Substitutions in a minibinder against a Tissierella DUF551 protein

The target is a DUF551 domain-containing protein from Tissierella.

Target sequence: MDIEKTIDELRYIKEYFHVDKGSLELAINILEKQLKDKWIPVSERLPNDTECNEFDDMHPNHRKFLCTIKIADYEPQIRVLFLSEVFGWKYGADDYNKYVIAWKPLPELYKEVN

Starting binder sequence: GEEELQALIAKFKQELIDGYKEKGVTYKQARALMYFYMEDLSDEEREAFKKAFAEIMREMADQFGDESLVEGLQ

A model of the two together, with the target as the first chain:
Amino acid sequence: MDIEKTIDELRYIKEYFHVDKGSLELAINILEKQLKDKWIPVSERLPNDTECNEFDDMHPNHRKFLCTIKIADYEPQIRVLFLSEVFGWKYGADDYNKYVIAWKPLPELYKEVN
Amino acid sequence: GEEELQALIAKFKQELIDGYKEKGVTYKQARALMYFYMEDLSDEEREAFKKAFAEIMREMADQFGDESLVEGLQ
Repeated sequence: MDIEKTIDELRYIKEYFHVDKGSLELAINILEKQLKDKWIPVSERLPNDTECNEFDDMHPNHRKFLCTIKIADYEPQIRVLFLSEVFGWKYGADDYNKYVIAWKPLPELYKEVN
Repeated sequence: GEEELQALIAKFKQELIDGYKEKGVTYKQARALMYFYMEDLSDEEREAFKKAFAEIMREMADQFGDESLVEGLQ
């Protein structure tokens, strides 16, 4: 599925046709969220220096990502890993560079509602 | 145990030294790495690790002539 093309087509329809723009904007927002929630292969790119969680740069979760890891003959797994510009992908003290095949940002923290 | 803790500290030290030689390491990057090494340690072990971290950073600052490595130690 080409989500980016679909978004572009829906924005064109929203701008140039007489339709319920509220429903189209909702659909576009859902698709944009889905586009942002995709796996990025490490072969395509790594997180840049500005891609981090909403924590100060000393916080353990500042540079953690969801990763798909592949270890030899085992089924792929999902792990949360730390990325260092100097040290690469880490799981605690262990080097995971050779195992990480894809990554994506962590979801936002659950926010309690009062 | 204590032997495992000292081995972990030694591994951390060697990784910092190797990283520094290859690409350079900032104080913040070294401290971030320390927190990940300590992730599964007890509170007591973490305090021992933090003391070792301060010693390592001073030692590296002297070895590499880089006082920025100790800028965040208090």

All structures and changes in binding described here are computational predictions, not laboratory measurements.

(1) L33E, in binder helix 2, scores below the starting design, which is the first baseline. The binder's Leu33 packs against target Phe87, whereas the glutamate variant has no reliably predicted binding mode. A charged carboxylate is probably a poor replacement for a hydrocarbon against this aromatic ring.

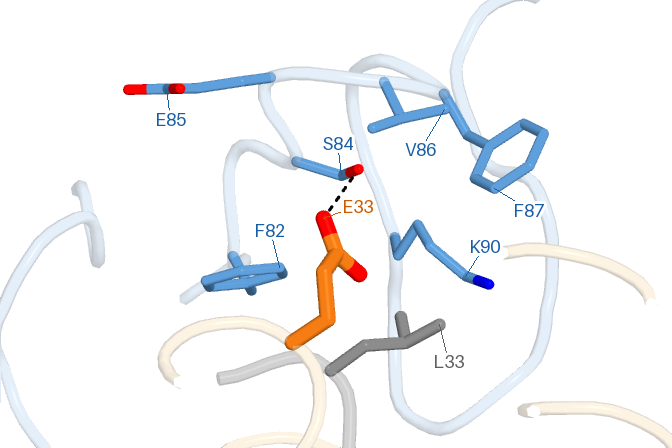
L33E, with the old side chain in gray, the new one in orange and target residues, including Phe82, Phe87 and Lys90, in blue. Dashes in these pictures mark polar contacts in a single prediction; a bond that most other predictions lack is treated as absent in the text.

(2) V25W, in the loop between binder helices 1 and 2, is predicted to impair binding. The original valine also touches target Phe87, and with tryptophan the binder's placement becomes uncertain. Both residues are hydrophobic, so the bulk of the indole may be the difficulty.

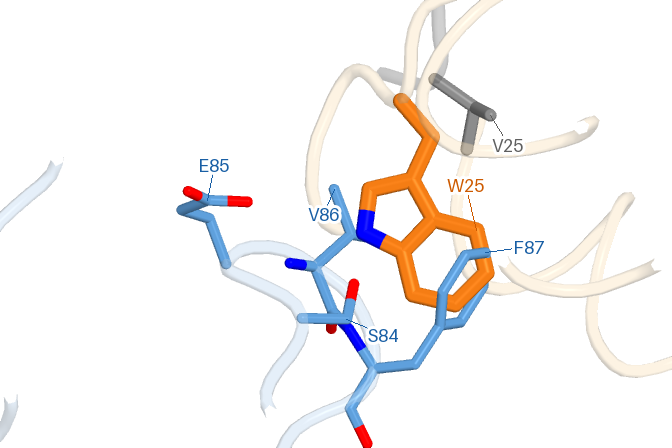
V25W overlaid on the earlier design's pose, near target Val86 and Phe87.

(3) L16R, in binder helix 1, gives a predicted loss. This leucine is another partner of target Phe87, and arginine brings a long, charged side chain to that nonpolar contact. No dependable model of the complex emerges.

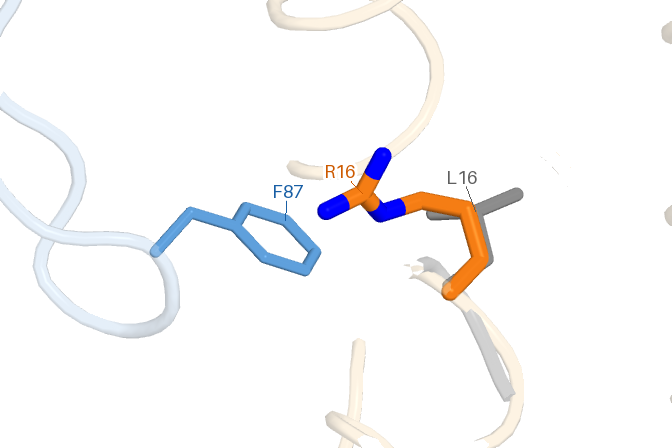
L16R overlaid on the earlier design's pose, beside target Phe87.

(4) Q29R, in binder helix 2, is computed to be unfavorable. The glutamine only grazes target Glu85, Val86 and Phe87, and the variant cannot be placed with confidence, so the contacts do not explain the loss.

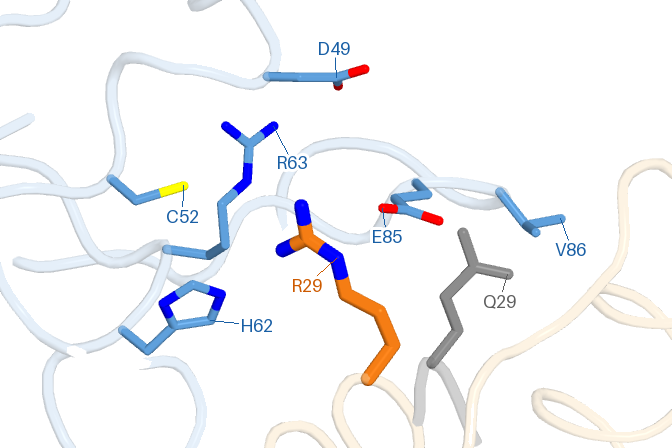
Q29R with target His62, Arg63, Glu85 and Val86.

(5) E15D in helix 1 and E39V in helix 2 together score below the baseline. Binder Glu15 lies against target Phe87 and forms a salt bridge with target Lys90, while binder Glu39 pairs with target Lys64. The variant's arrangement is uncertain. Aspartate shortens one side chain and valine removes the other's charge, and either could be responsible.

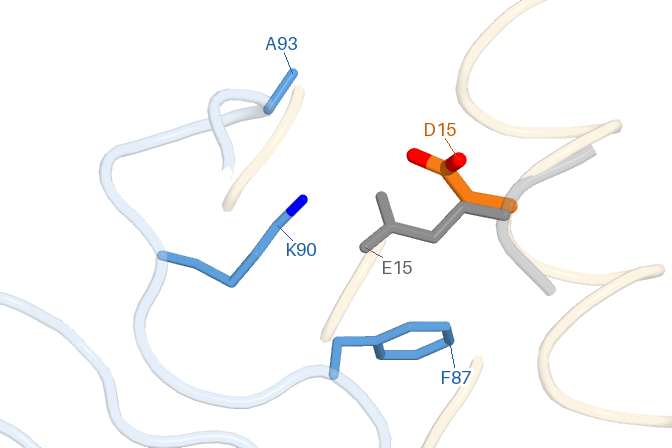
E15D with target Phe87, Lys90 and Ala93.

(6) L16S is predicted to be deleterious. The complex is no longer well defined, and small, polar serine could supply little of leucine's packing against target Phe87. Together with round 3, this suggests that binder position 16 needs a nonpolar side chain.

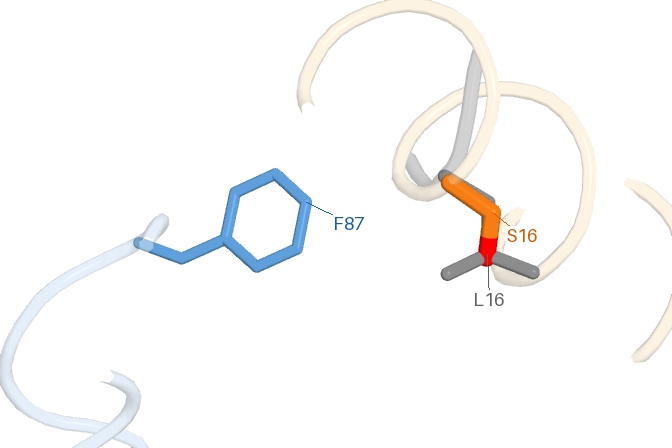
L16S beside target Phe87.

(7) A predicted loss follows Q29I. Isoleucine offers a branched, nonpolar group where glutamine brushes the target's Glu85 to Phe87 loop, but the variant finds no convincing orientation. Hydrophobicity alone appears insufficient here.

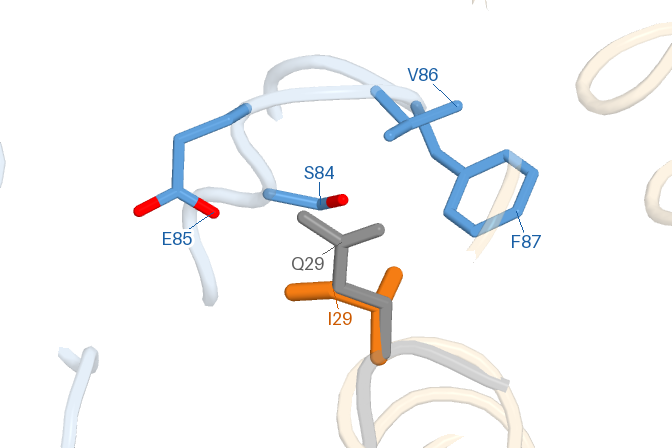
Q29I overlaid on the earlier design's pose, near target Glu85, Val86 and Phe87.

(8) L33F scores below the baseline. Leucine's contact with target Phe87 gives way to an uncertain complex. Because phenylalanine is also nonpolar, its larger, flatter shape is the likelier cause.

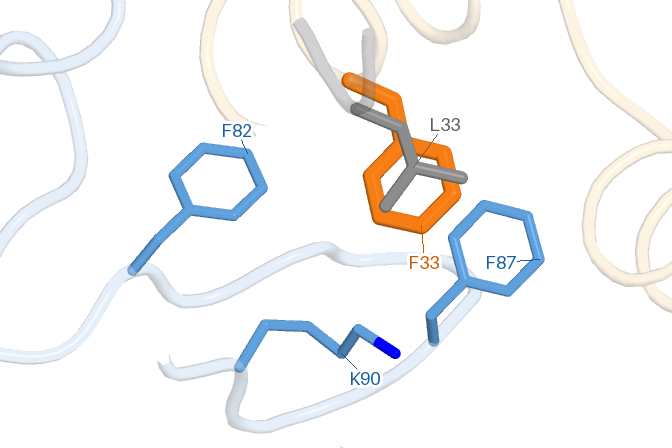
L33F with target Phe82, Phe87 and Lys90.

(9) Q29F is predicted to impair binding, leaving the starting design as the baseline. An aromatic ring at the edge of the target's Val86 loop yields no reliable placement. Charged, branched and aromatic replacements for this glutamine have all lost ground, for reasons its sparse contacts do not reveal.

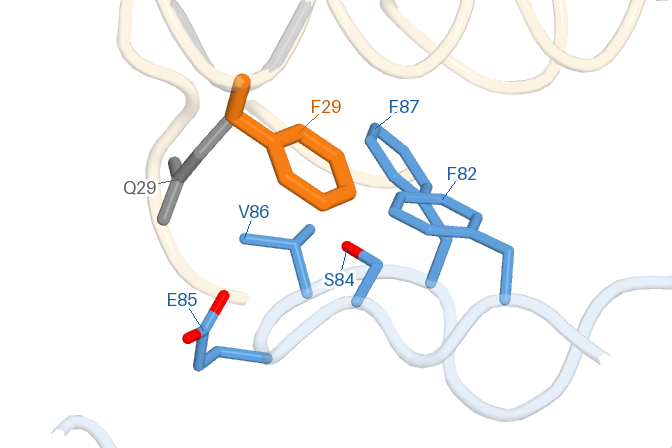
Q29F overlaid on the earlier design's pose, near target Phe82, Val86 and Phe87.

(10) A32D, in binder helix 2, gives a predicted gain and is carried forward. Aspartate keeps alanine's contact with target Phe82. Nearby, binder Arg31 gains a salt bridge to target Asp57, and binder Tyr35 replaces binder Lys28 and Arg31 against target Met58. The benefit may come from this rearrangement along the helix.

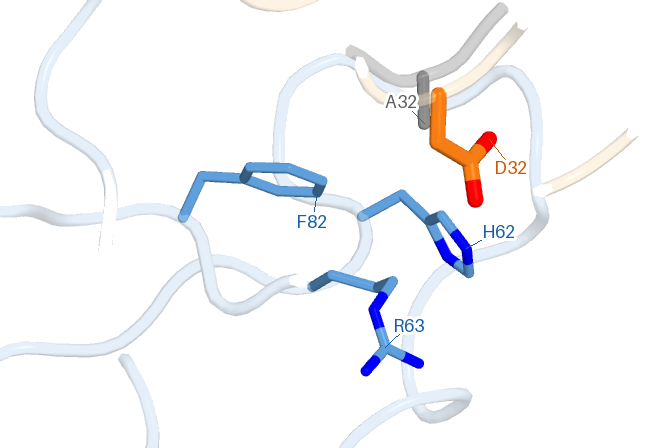
A32D with target His62, Arg63 and Phe82.

(11) L33F, repeated on the baseline containing A32D, produces a large predicted loss. Exchanging the leucine that meets target Phe87 again leaves the complex unresolved, so the neighboring aspartate does not appear to make room for a ring.

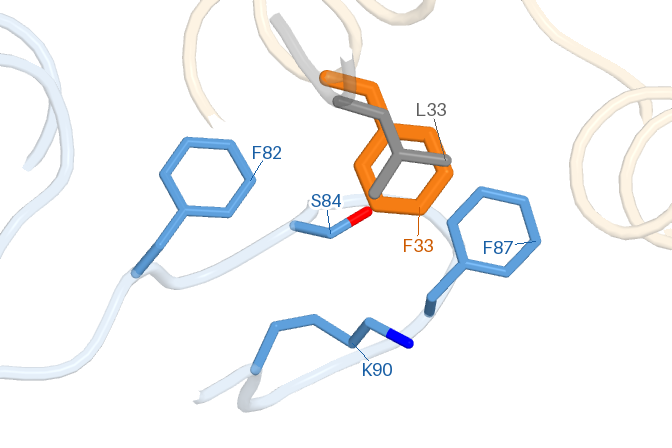
L33F with target Phe82, Ser84, Phe87 and Lys90.

(12) L33I scores far below the baseline. Isoleucine matches leucine in size, yet the variant has no trustworthy binding mode. Branching closer to the backbone may spoil the fit against target Phe87 or suit the helix less well. The glutamate, phenylalanine and isoleucine results together suggest that both leucine's shape and its nonpolar character matter.

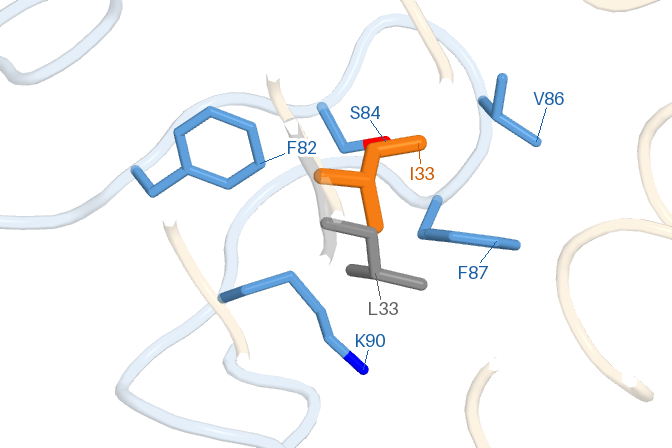
L33I with target Phe82, Val86, Phe87 and Lys90.

(13) F36V, in binder helix 2, is predicted to be beneficial and joins the baseline. Phenylalanine contacts target Lys64, Phe82, Lys90, Tyr91 and Gly92, whereas valine meets target Pro60, Phe82 and Gly92. Binder Lys23 gains a hydrogen bond to the backbone of target Glu85, binder Tyr35 shifts from target Met58 to Pro60, and binder Arg31 loses its salt bridge. The smaller side chain may let the binder settle more comfortably despite its narrower reach.

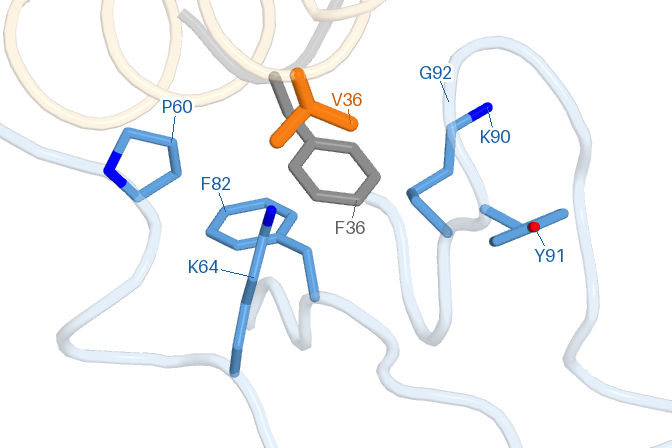
F36V with target Pro60, Lys64, Phe82 and Gly92.

(14) G19A in helix 1 and V70T in a loop near the binder's C-terminus are together computed to be favorable, and both are kept. Glycine scarcely reaches target Val86 and Phe87, while alanine rests its methyl group on Phe87. Binder position 70 has no persistent target contact before or after. The hydrogen bond from binder Lys23 moves to the backbone of target Val86, against which binder Gln29 now packs. Binder Arg31 regains target Asp57, and binder Tyr35 leaves target Pro60. Alanine, which also favors helices, is the more plausible contributor, but neither substitution is tested alone.

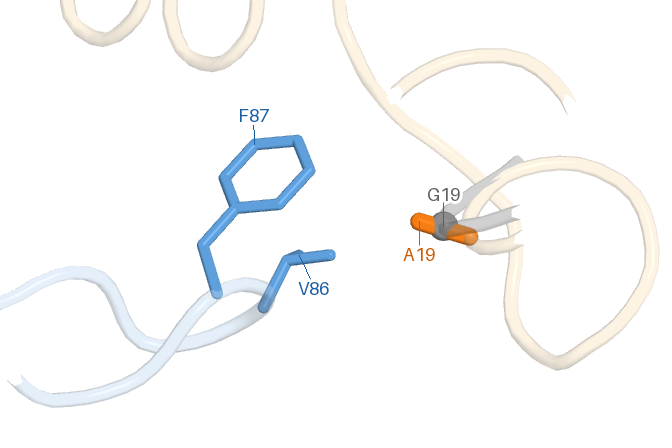
G19A with target Val86 and Phe87.

(15) Q29M is predicted to be neutral and is not retained. Methionine lies against target Val86 as glutamine does, while a baseline hydrogen bond between binder Asp32 and target His62 disappears. An uncharged, flexible chain of similar length may mimic glutamine, although the earlier replacements here were made on a different baseline.

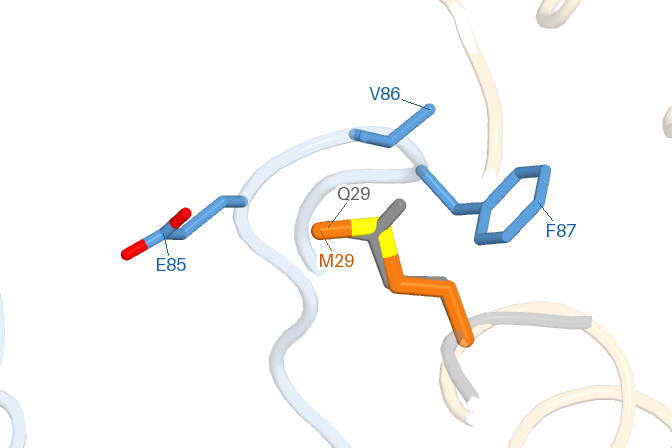
Q29M with target Glu85, Val86 and Phe87.

(16) L16F in helix 1 with Y37A in helix 2 is predicted to impair binding severely. Binder Phe16 only skims target Phe87, where leucine packed, while binder Ala37 retains tyrosine's contact with target Ala93. Binder Lys11 and Glu15 lose their packing against target Ala93 and Phe87, respectively, and binder Arg31 loses its salt bridge. New contacts from binder Tyr35 and Val36 to target Pro60 apparently do not compensate. The two substitutions' effects cannot be separated.

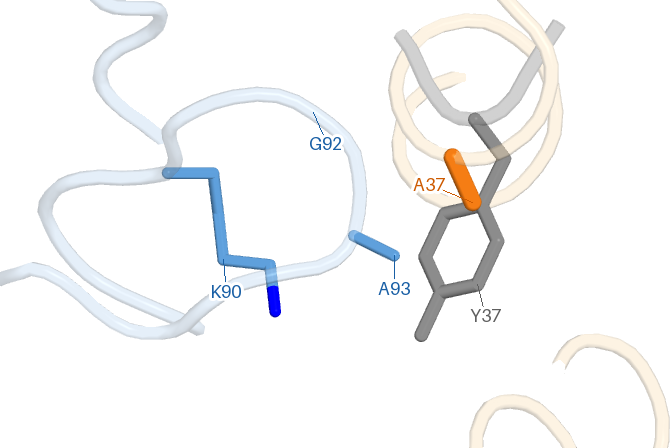
Y37A with target Lys90, Gly92 and Ala93.

(17) K23W, in the loop after binder helix 1, brings a large predicted loss. Lysine both packs against target Val86 and hydrogen bonds to its backbone, whereas tryptophan makes no lasting contact. Binder Arg31, Asp32 and Tyr35 also lose their respective interactions with target Asp57, His62 and Met58. The flexible lysine may therefore help position the wider interface.

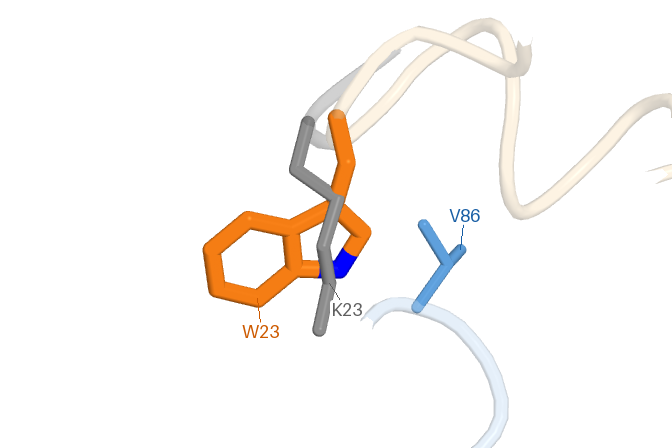
K23W beside target Val86.

(18) E15Y and D32Y together score far below the baseline. The glutamate they replace engages target Phe87 and Lys90, and the aspartate engages target His62 and Phe82. With two bulky, uncharged rings instead, the binder cannot be reliably positioned. Lost polar interactions or crowding at either site could account for this.

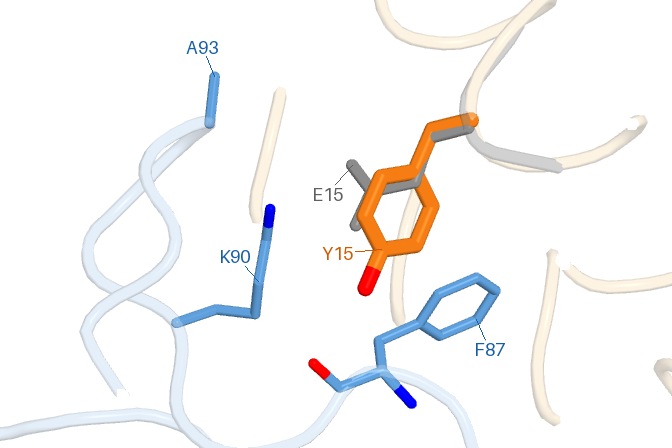
E15Y overlaid on the earlier design's pose, near target Phe87, Lys90 and Ala93.

(19) E15L with Y37N is computed to be strongly unfavorable. Leucine cannot form glutamate's salt bridge to target Lys90, and asparagine offers less surface than tyrosine to target Ala93. The resulting complex is uncertain, and neither substitution can be singled out.

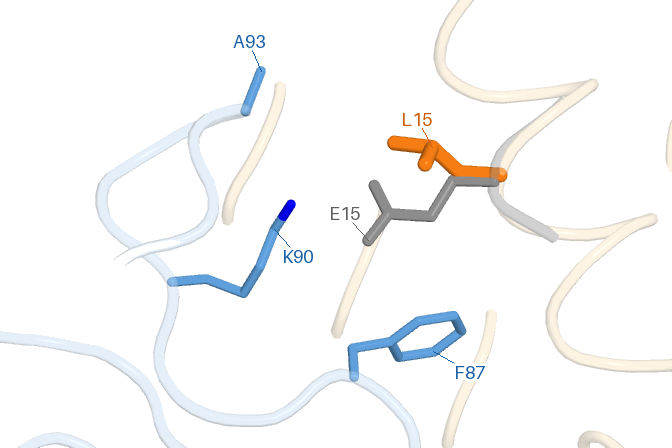
E15L overlaid on the earlier design's pose, near target Phe87, Lys90 and Ala93.

The best design is the baseline from round 14, carrying G19A, A32D, F36V and V70T. It scores far above the starting design, and its interface is predicted with confidence.

Final binder sequence: GEEELQALIAKFKQELIDAYKEKGVTYKQARDLMYVYMEDLSDEEREAFKKAFAEIMREMADQFGDESLTEGLQ

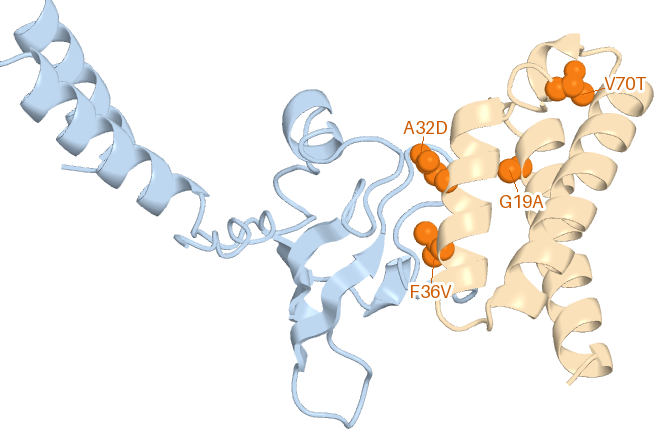
The final complex, with the target in pale blue, the binder in pale orange and side chains that differ from the start as orange spheres.

The predictions favor a binder that surrounds target Phe87 with small to medium aliphatic side chains, here Leu16, Ala19, Val25 and Leu33. Beside this cluster, target Val86 is met by binder Lys23, which donates a hydrogen bond to its backbone, and by glutamine or methionine at binder position 29. Over target Phe82, the predictions prefer a compact valine to phenylalanine at binder position 36, and aspartate to alanine at position 32, where it can also hydrogen bond to target His62.

Around this core, the modelled interface pairs binder Lys11, Glu15, Arg31 and Glu39 with the oppositely charged target Asp94, Lys90, Asp57 and Lys64, respectively. Binder Tyr35 and Tyr37 cover target Met58 and Ala93. Support for these positions is less direct, since none is substituted alone, although every pair that replaces binder Glu15 or Tyr37 gives a predicted loss.

On the binder, the predictions disfavor charged or polar replacements for Leu16 and Leu33, even phenylalanine or isoleucine at position 33, tryptophan at 23 or 25, and arginine, isoleucine or phenylalanine at 29. No variant that adds an aromatic ring scores above its baseline, so this target appears to favor closely fitted side chains over added bulk.